Target, the damage-inducible protein DinB from the Terrabacteria group: MTTHPLTESFGHHVWATCRLIDACLELTPGQLETTVPGTYGSILDTLRHLVGSDTYYLSSLTAGAVPRIDEGTMDLAALRAAMVQDERRWADVRDRYPDPEAMVVRRRTNGSEVHAPAGTWLAQAIHHGTDHRSQVCTALTSLGIEPPGIDVWDYAWSTGRHFEVPAPA

Starting design, a 79-residue minibinder: GYEGVFNEEMSPAEIVRAFERLYAEGTATLEEFRAAVKAAVRQISADPDSFFDRELRRAIRQLWDLLARYQLRVEAAQQ

The two are predicted to dock like this:
């Protein structure tokens, strides 16, 4: 099977976000409101922003076929479900834009247009996710909670793509 | 109770300045300040361009930063 160059990145993106949400399910409502300087907002607000932004990107990349969500009202379980649903949507978008230089045009509310390559939208989704997951991990650390391992190595190990071959006897 | 801090006619930059003044006054409880910041972020975020536009994203980051700093100040005063 030919693997799209970004398949690993988006597999990690969904997996890492879900794994982080799972760790946050154990938090009290008060802990979910923890805010750390330099981060987006509370743990809950940061996760809402991450998941909501993904559907904004997907909506833009699909000309509205993927609907927006109202992330500001969603709990962690709903956010997790949205991320799982988005896994196939990310794959479909990668198939839709085999040329990363293909322009995605989005009309702004003031009537002007934003033009950016599909590759830029995809890069934004990956980097945005990593940035906000790190912010949530920082907030967990501030609470004395060890964050889950969510880097690409952890993902690759979990899927069997990272493995060790023992030294010869 | 913080309906008068901002309104729907204010630009994002004007909203940030209003919250800078509220921060400086220091009269709100943490809960009141948090609720007001969340309302302001929700208003700015109602514009779909808030997920892209640099000035809208910056305003949102500034509001969250003010909340985080307010929380630290309140916690320091309680010790």
């Amino acid at each position: 099977m030919t693997t799209h160059p970004l398949t690993e990145s988006f597999g990690h993106h969904v997996w890492a976000t879900c794994r982080l949400i799972d760790a946050c399910l154990e938090l009290t409502p008060g802990q979910l409101e923890t805010t750390v300087p330099g981060t987006y907002g509370s743990i809950l607000d940061t996760l809402r922003h991450l998941v909501g932004s993904d559907t904004y990107y997907l909506s833009s990349l699909t000309a509205g076929a993927v609907p927006r969500i109202d992330e500001g009202t969603m709990d962690l379980a709903a956010l997790r479900a949205a991320m799982v649903q988005d896994e196939r949507r990310w794959a479909d978008v990668r198939d839709r834009y085999p040329d990363p230089e293909a322009m995605v045009v989005r009309r702004r509310t003031n009537g002007s247009e934003v033009h950016a390559p599909a590759g830029t939208w995809l890069a934004q989704a990956i980097h945005h996710g990593t940035d906000h997951r790190s912010q949530v991990c920082t907030a967990l650390t501030s609470l004395g909670i060890e964050p889950p391992g969510i880097d690409v190595w952890d993902y690759a190990w979990s899927t069997g793509r990272h493995f060790e071959v023992p030294a010869p006897a | 109770g913080y309906e008068g801090v901002f309104n729907e006619e204010m630009s994002p930059a004007e909203i940030v300045r209003a919250f800078e003044r509220l921060y400086a006054e220091g009269t709100a409880t943490l809960e009141e300040f948090r609720a007001a910041v969340k309302a302001a972020v929700r208003q700015i975020s109602a514009d779909p361009d808030s997920f892209f536009d640099r000035e809208l994203r910056r305003a949102i980051r500034q509001l969250w930063d003010l909340l985080a700093r307010y929380q630290l100040r309140v916690e320091a005063a309680q010790q």

The site spans helices, loops and strands of the target. The binder's second helix pairs K38 with target E33 and D45, and R42 with target D70. In the following loop, binder F51 and F52 rest against target Y56 and nearby residues, while D49 and D53 pair with target R108. The third helix lays I60, W64, A68 and L72 along the target loop from P37 to G41. All structures and binding effects here come from computation, not measurement.

Is G4->R + F51->Y an improvement or a regression over the starting design?

Prediction: An improvement. Binder position 4 makes no lasting contact as either residue. In the loop, Y51 keeps the ring's packing on target S53, Y56 and R68, gives up H49, and adds hydrogen bonds to R68 and E71. The new hydroxyl is the likely benefit, though it is not tested alone. This variant becomes the working design.

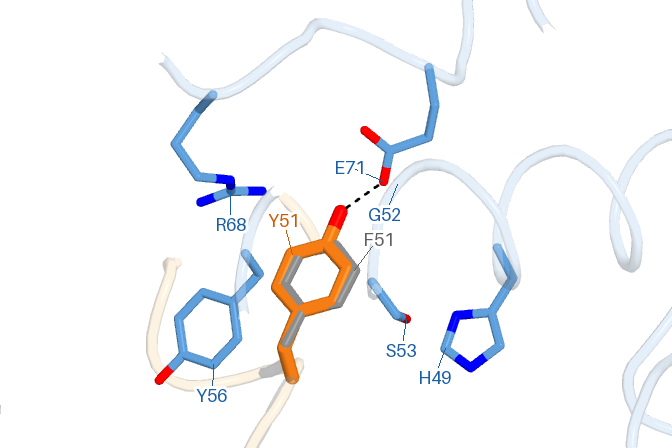
F51->Y near target S53, Y56, R68 and E71, with the old side chain gray, the new one orange and target residues blue. Only one of the repeated predictions is pictured each time, with dashes for its possible hydrogen bonds; the text goes by what most predictions agree on, which may be fewer bonds.

Does binding survive Y51->V + L72->M intact?

Prediction: No, it weakens. V51 touches only target Y56, losing the hydrogen bonds and the packing on S53 and R68. M72 rests on target P37 as leucine does, so the short valine is the likelier cause.

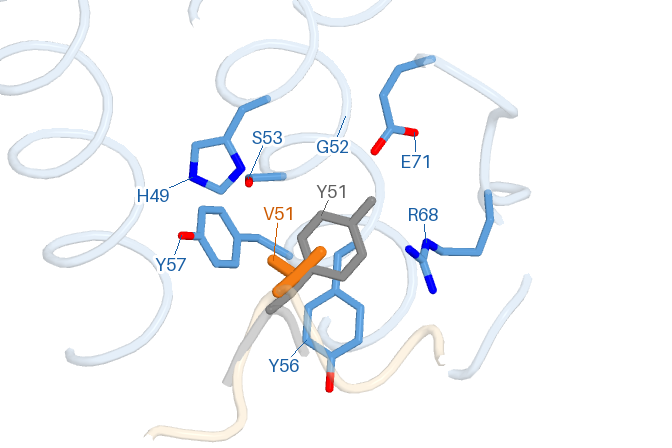
Y51->V near target S53, Y56 and R68.

Does the Y51->F + Q71->L variant bind more tightly than the working design?

Prediction: No, less tightly. F51 still packs well but has no hydroxyl to bond with target R68 and E71. Binder position 71 only grazes target T35 either way, and the salt bridge from binder R42 to target D70 disappears. The result fits a useful hydroxyl, without isolating it.

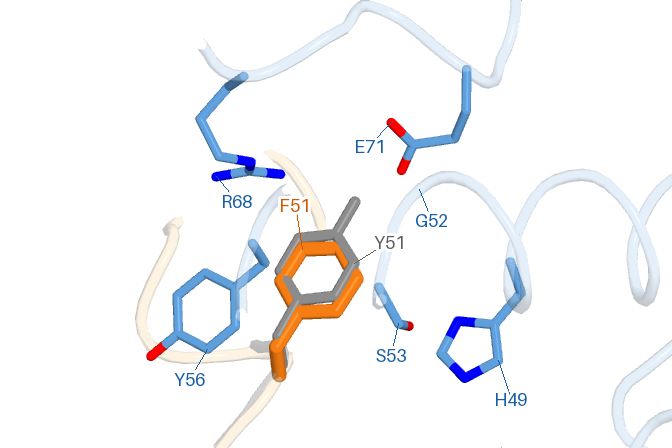
Y51->F near target H49, Y56, R68 and E71.

How does F52->Y + A68->K look for binding?

Prediction: Very poor; binding deteriorates sharply, and no reliable complex emerges. In the working design, F52 lies against target Y56 and V114, and A68 against target T35 and P37. A long, charged lysine may fit badly where a methyl group sits, but either edit could be responsible.

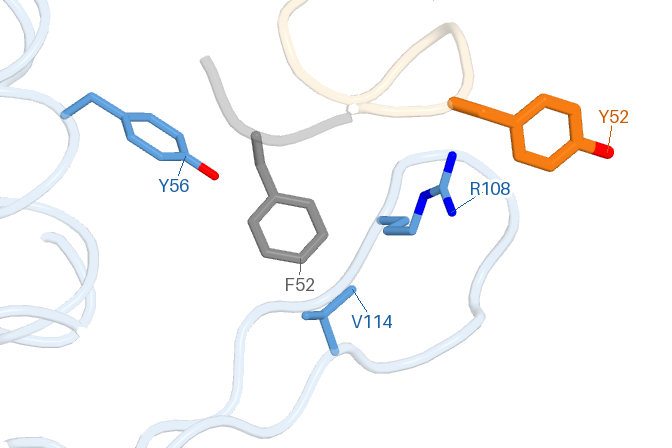
F52->Y, overlaid on the earlier pose, near target Y56, R108 and V114.

Assume K38->R + P48->D were introduced. Would binding drop?

Prediction: No, it rises. R38 keeps the salt bridges to target E33 and D45, despite sitting near the positive target R48. Where the loop proline only brushes the target, D48 packs on Y56 and forms salt bridges with R68 and R106. Binder Q71 also gains packing and a backbone hydrogen bond at target T35. An acid between two arginines plausibly explains much of the gain. Both edits join the working design.

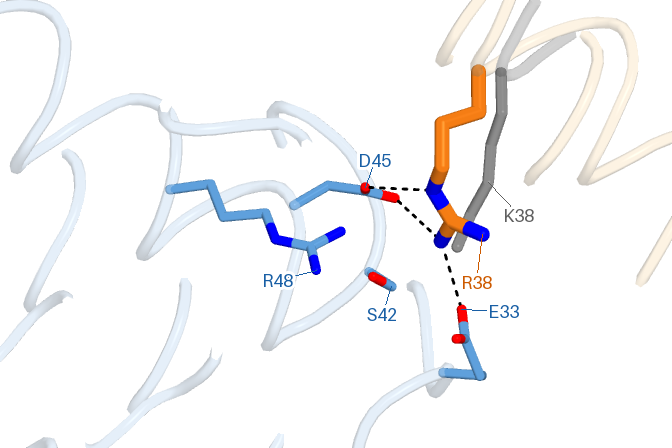
K38->R near target E33, S42, D45 and R48.

Is D49->E + Y51->E an improvement or a regression?

Prediction: A large regression, with no dependable pose. The edits lengthen the acid that pairs with target R108 and replace the ring lying on target S53, Y56 and R68 with a charge. Glutamate probably cannot supply that broad packing surface, although the longer side chain at 49 may also hurt.

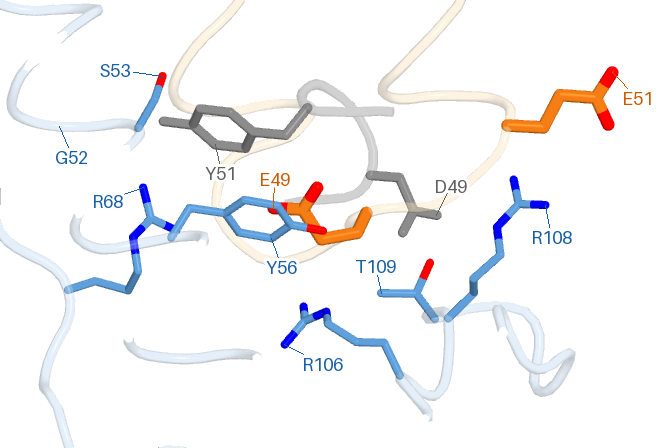
D49->E + Y51->E, overlaid on the earlier pose, near target Y56, R68 and R108.

Does binding come through R38->Y + D65->Q unharmed?

Prediction: No, it weakens greatly, and the binder's placement becomes uncertain. D65 only skims target G38 and T39, whereas binder R38 pairs with both E33 and D45 on the target. Removing the positive charge from that acidic patch is the more likely culprit.

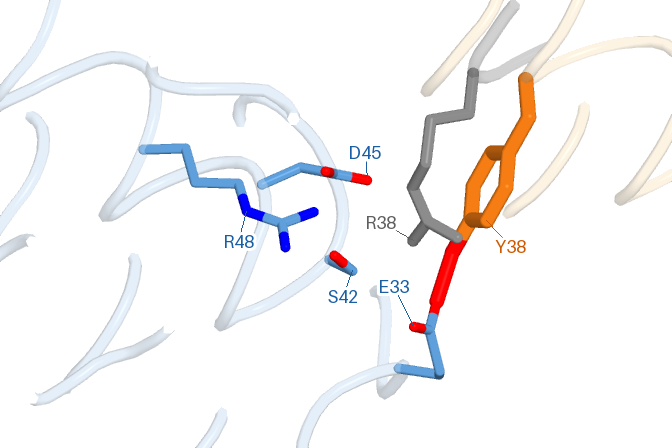
R38->Y near target E33, D45 and R48.

Does the S50->Q + R69->Y variant hold the target more tightly?

Prediction: Yes, more tightly. Neither original residue has a stable contact. Q50 now brushes target Y40 and H49, and Y69, on the third helix, packs on target P37, whose ring suits an aromatic partner. Binder D65 gains a hydrogen bond to the backbone of target G38. Meanwhile, binder Y51 leaves target R68 and bonds to S53. Closer contact along the target loop may explain the gain, and both edits are carried forward.

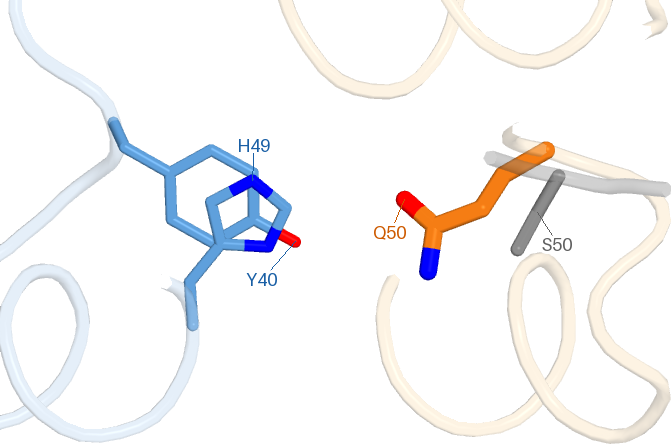
S50->Q near target Y40 and H49.

What is the outlook for Y51->L + W64->L?

Prediction: Very poor; binding falls steeply and no convincing pose remains. W64 normally packs on target Y40, G41 and D45 and hydrogen-bonds to the backbone of Y40, while Y51 packs on target S53 and Y56. Leucine offers neither a flat ring nor a side-chain hydrogen bond, so both anchors probably suffer.

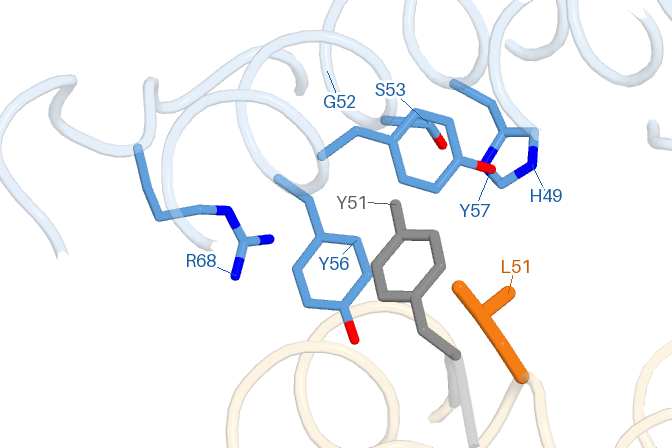
Y51->L near target S53, Y56 and Y57.

Suppose F52->Y + A68->Y were introduced. Would binding drop?

Prediction: Yes, it drops. Each tyrosine reaches further, Y52 to target Y56 and Y68 to target V36. Yet binder W64 and D65 lose their hydrogen bonds to the target backbone, and Y69 leaves target P37. Bulk at binder position 68 may push the helix off the loop, which would also fit the lysine result, though both variants share F52->Y.

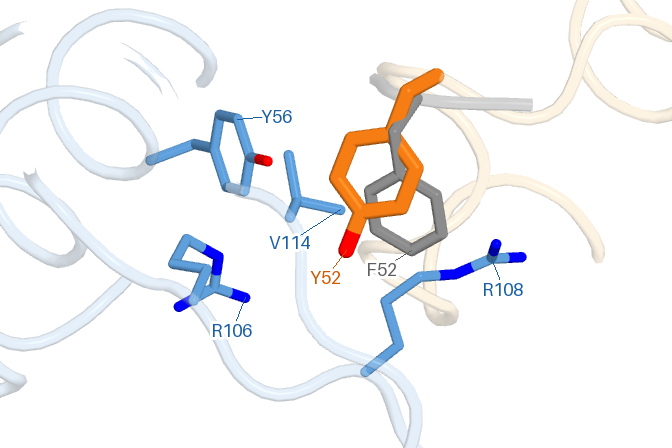
F52->Y near target Y56, R108 and V114.

For binding, is R42->E + Y51->L a step forward or back?

Prediction: A large step back, and the binder shifts position. Reversing the charge at binder position 42 ends the salt bridge to target D70 and probably repels that acid. L51 keeps target Y56 but loses both its packing and its hydrogen bond at S53. Either loss could contribute.

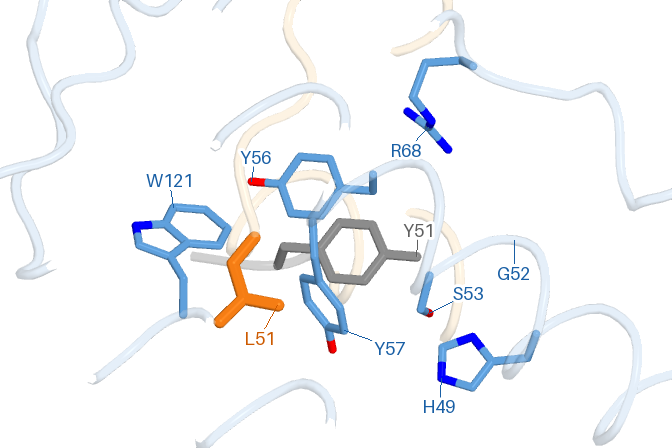
Y51->L near target S53, Y56 and R68.

Does binding survive R38->K + Y51->F intact?

Prediction: No, it weakens. K38 keeps both salt bridges but lacks the hydrogen bond that arginine now makes to target S42. F51 adds packing on target Y57 but cannot bond to S53. Other contacts come and go, including the loss of binder Q71's bond to target T35. Charge and ring shape alone seem to fall short of what arginine and tyrosine offer together.

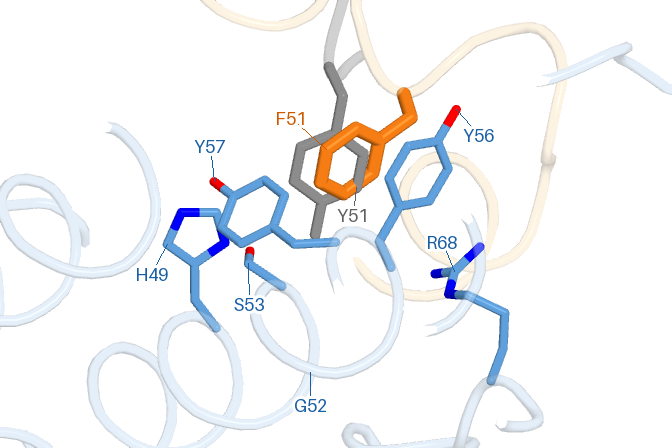
Y51->F near target S53, Y56 and Y57.

Does the D48->S + Q71->E variant bind more tightly?

Prediction: No, less tightly. S48 still packs on target Y56, but its link to target R68 is a hydrogen bond in place of a salt bridge. E71 on the binder keeps the backbone bond to target T35 and adds another bond to that residue. This suggests that the charge at binder position 48 matters.

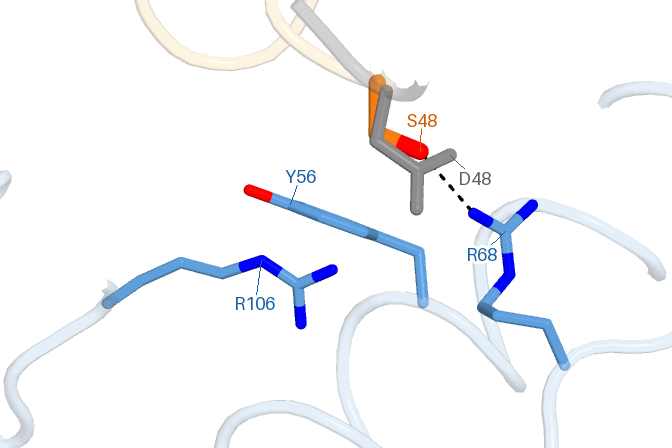
D48->S near target Y56, R68 and R106.

How does Y51->M + W64->M look for binding?

Prediction: Very poor; binding deteriorates badly, leaving no trustworthy pose. Methionine is long and hydrophobic, but it cannot reproduce the rings or their hydrogen bonds to target S53 and the Y40 backbone. As with the leucines, hydrophobicity alone appears insufficient for this pair of positions.

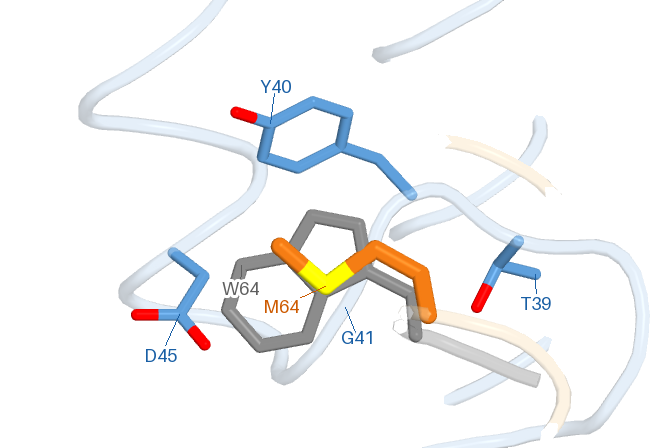
W64->M near target Y40, G41 and D45.

Assume Y51->G + F52->W were introduced. Would binding drop?

Prediction: Yes, steeply, and the binder finds no settled placement. Glycine removes the side chain that meets target S53 and Y56 and may loosen the binder's loop. Tryptophan adds bulk where F52 packs on target R108 and V114, and evidently does not make up for the missing ring.

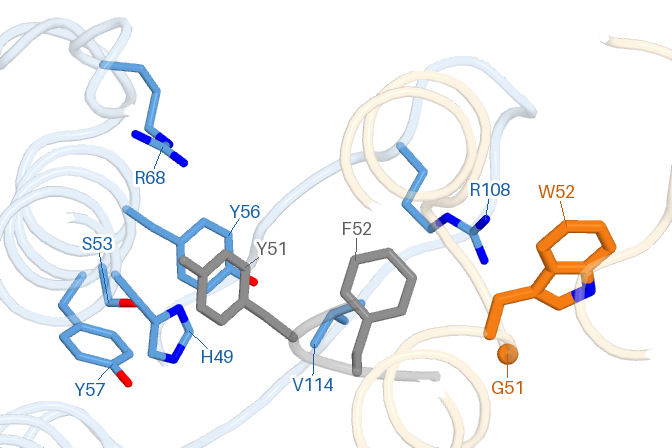
Y51->G + F52->W, overlaid on the earlier pose, near target S53, Y56, R108 and V114.

Is F52->R + W64->F an improvement or a regression?

Prediction: A large regression. R52 packs on target V114 and W121 but brings a positive charge close to target R106. F64 keeps the packing on target Y40, G41 and D45 but, lacking the indole NH, loses the backbone hydrogen bond. Binder Q71 also lets go of target T35. Repulsion and lost bonds probably outweigh a new salt bridge from binder D49 to target R106.

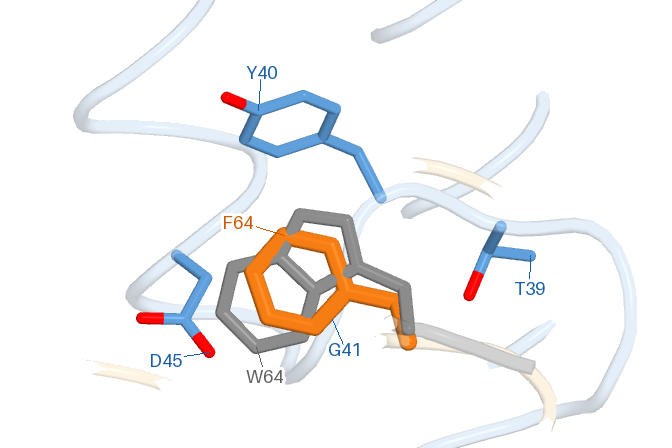
W64->F near target Y40, G41 and D45.

The best design overall carries G4->R + K38->R + P48->D + S50->Q + F51->Y + R69->Y. It is predicted to bind far better than the start, with a confidently modelled interface.

Final design: GYERVFNEEMSPAEIVRAFERLYAEGTATLEEFRAAVRAAVRQISADDDQYFDRELRRAIRQLWDLLAYYQLRVEAAQQ

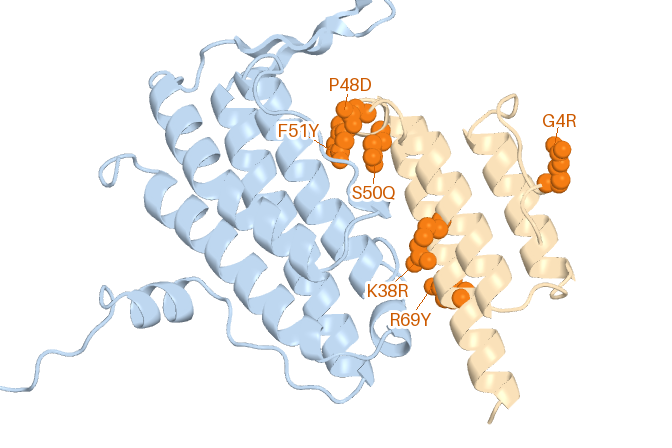
The final complex, with the target pale blue, the binder pale orange and side chains that differ from the start as orange spheres.

The predictions favor a binder that matches the target's charged patches. Positive residues on the second helix meet the acids: R34 and R38 face target E33, R38 also reaches D45, and R42 faces D70. Aspartates at binder positions 48 and 49 answer target R68 and R108.

They also favor aromatic anchors that can hydrogen-bond: tyrosine at binder position 51 against target S53 and Y56, and tryptophan at 64 against Y40 and G41. Phenylalanine suits position 52, beside target R108 and V114. Along the target loop, small A68 sits with Y69 and L72 around P37, while binder R61, D65 and Q71 bond to the backbone.

The changes to avoid are non-aromatic residues at 51 or 64, bulk at 68, a positive charge at 52, and loss or reversal of charge at 38, 42 or 48. Every step pairs two edits, so these predicted preferences are inferences, best supported at position 51, where every variant that gives up tyrosine fares worse.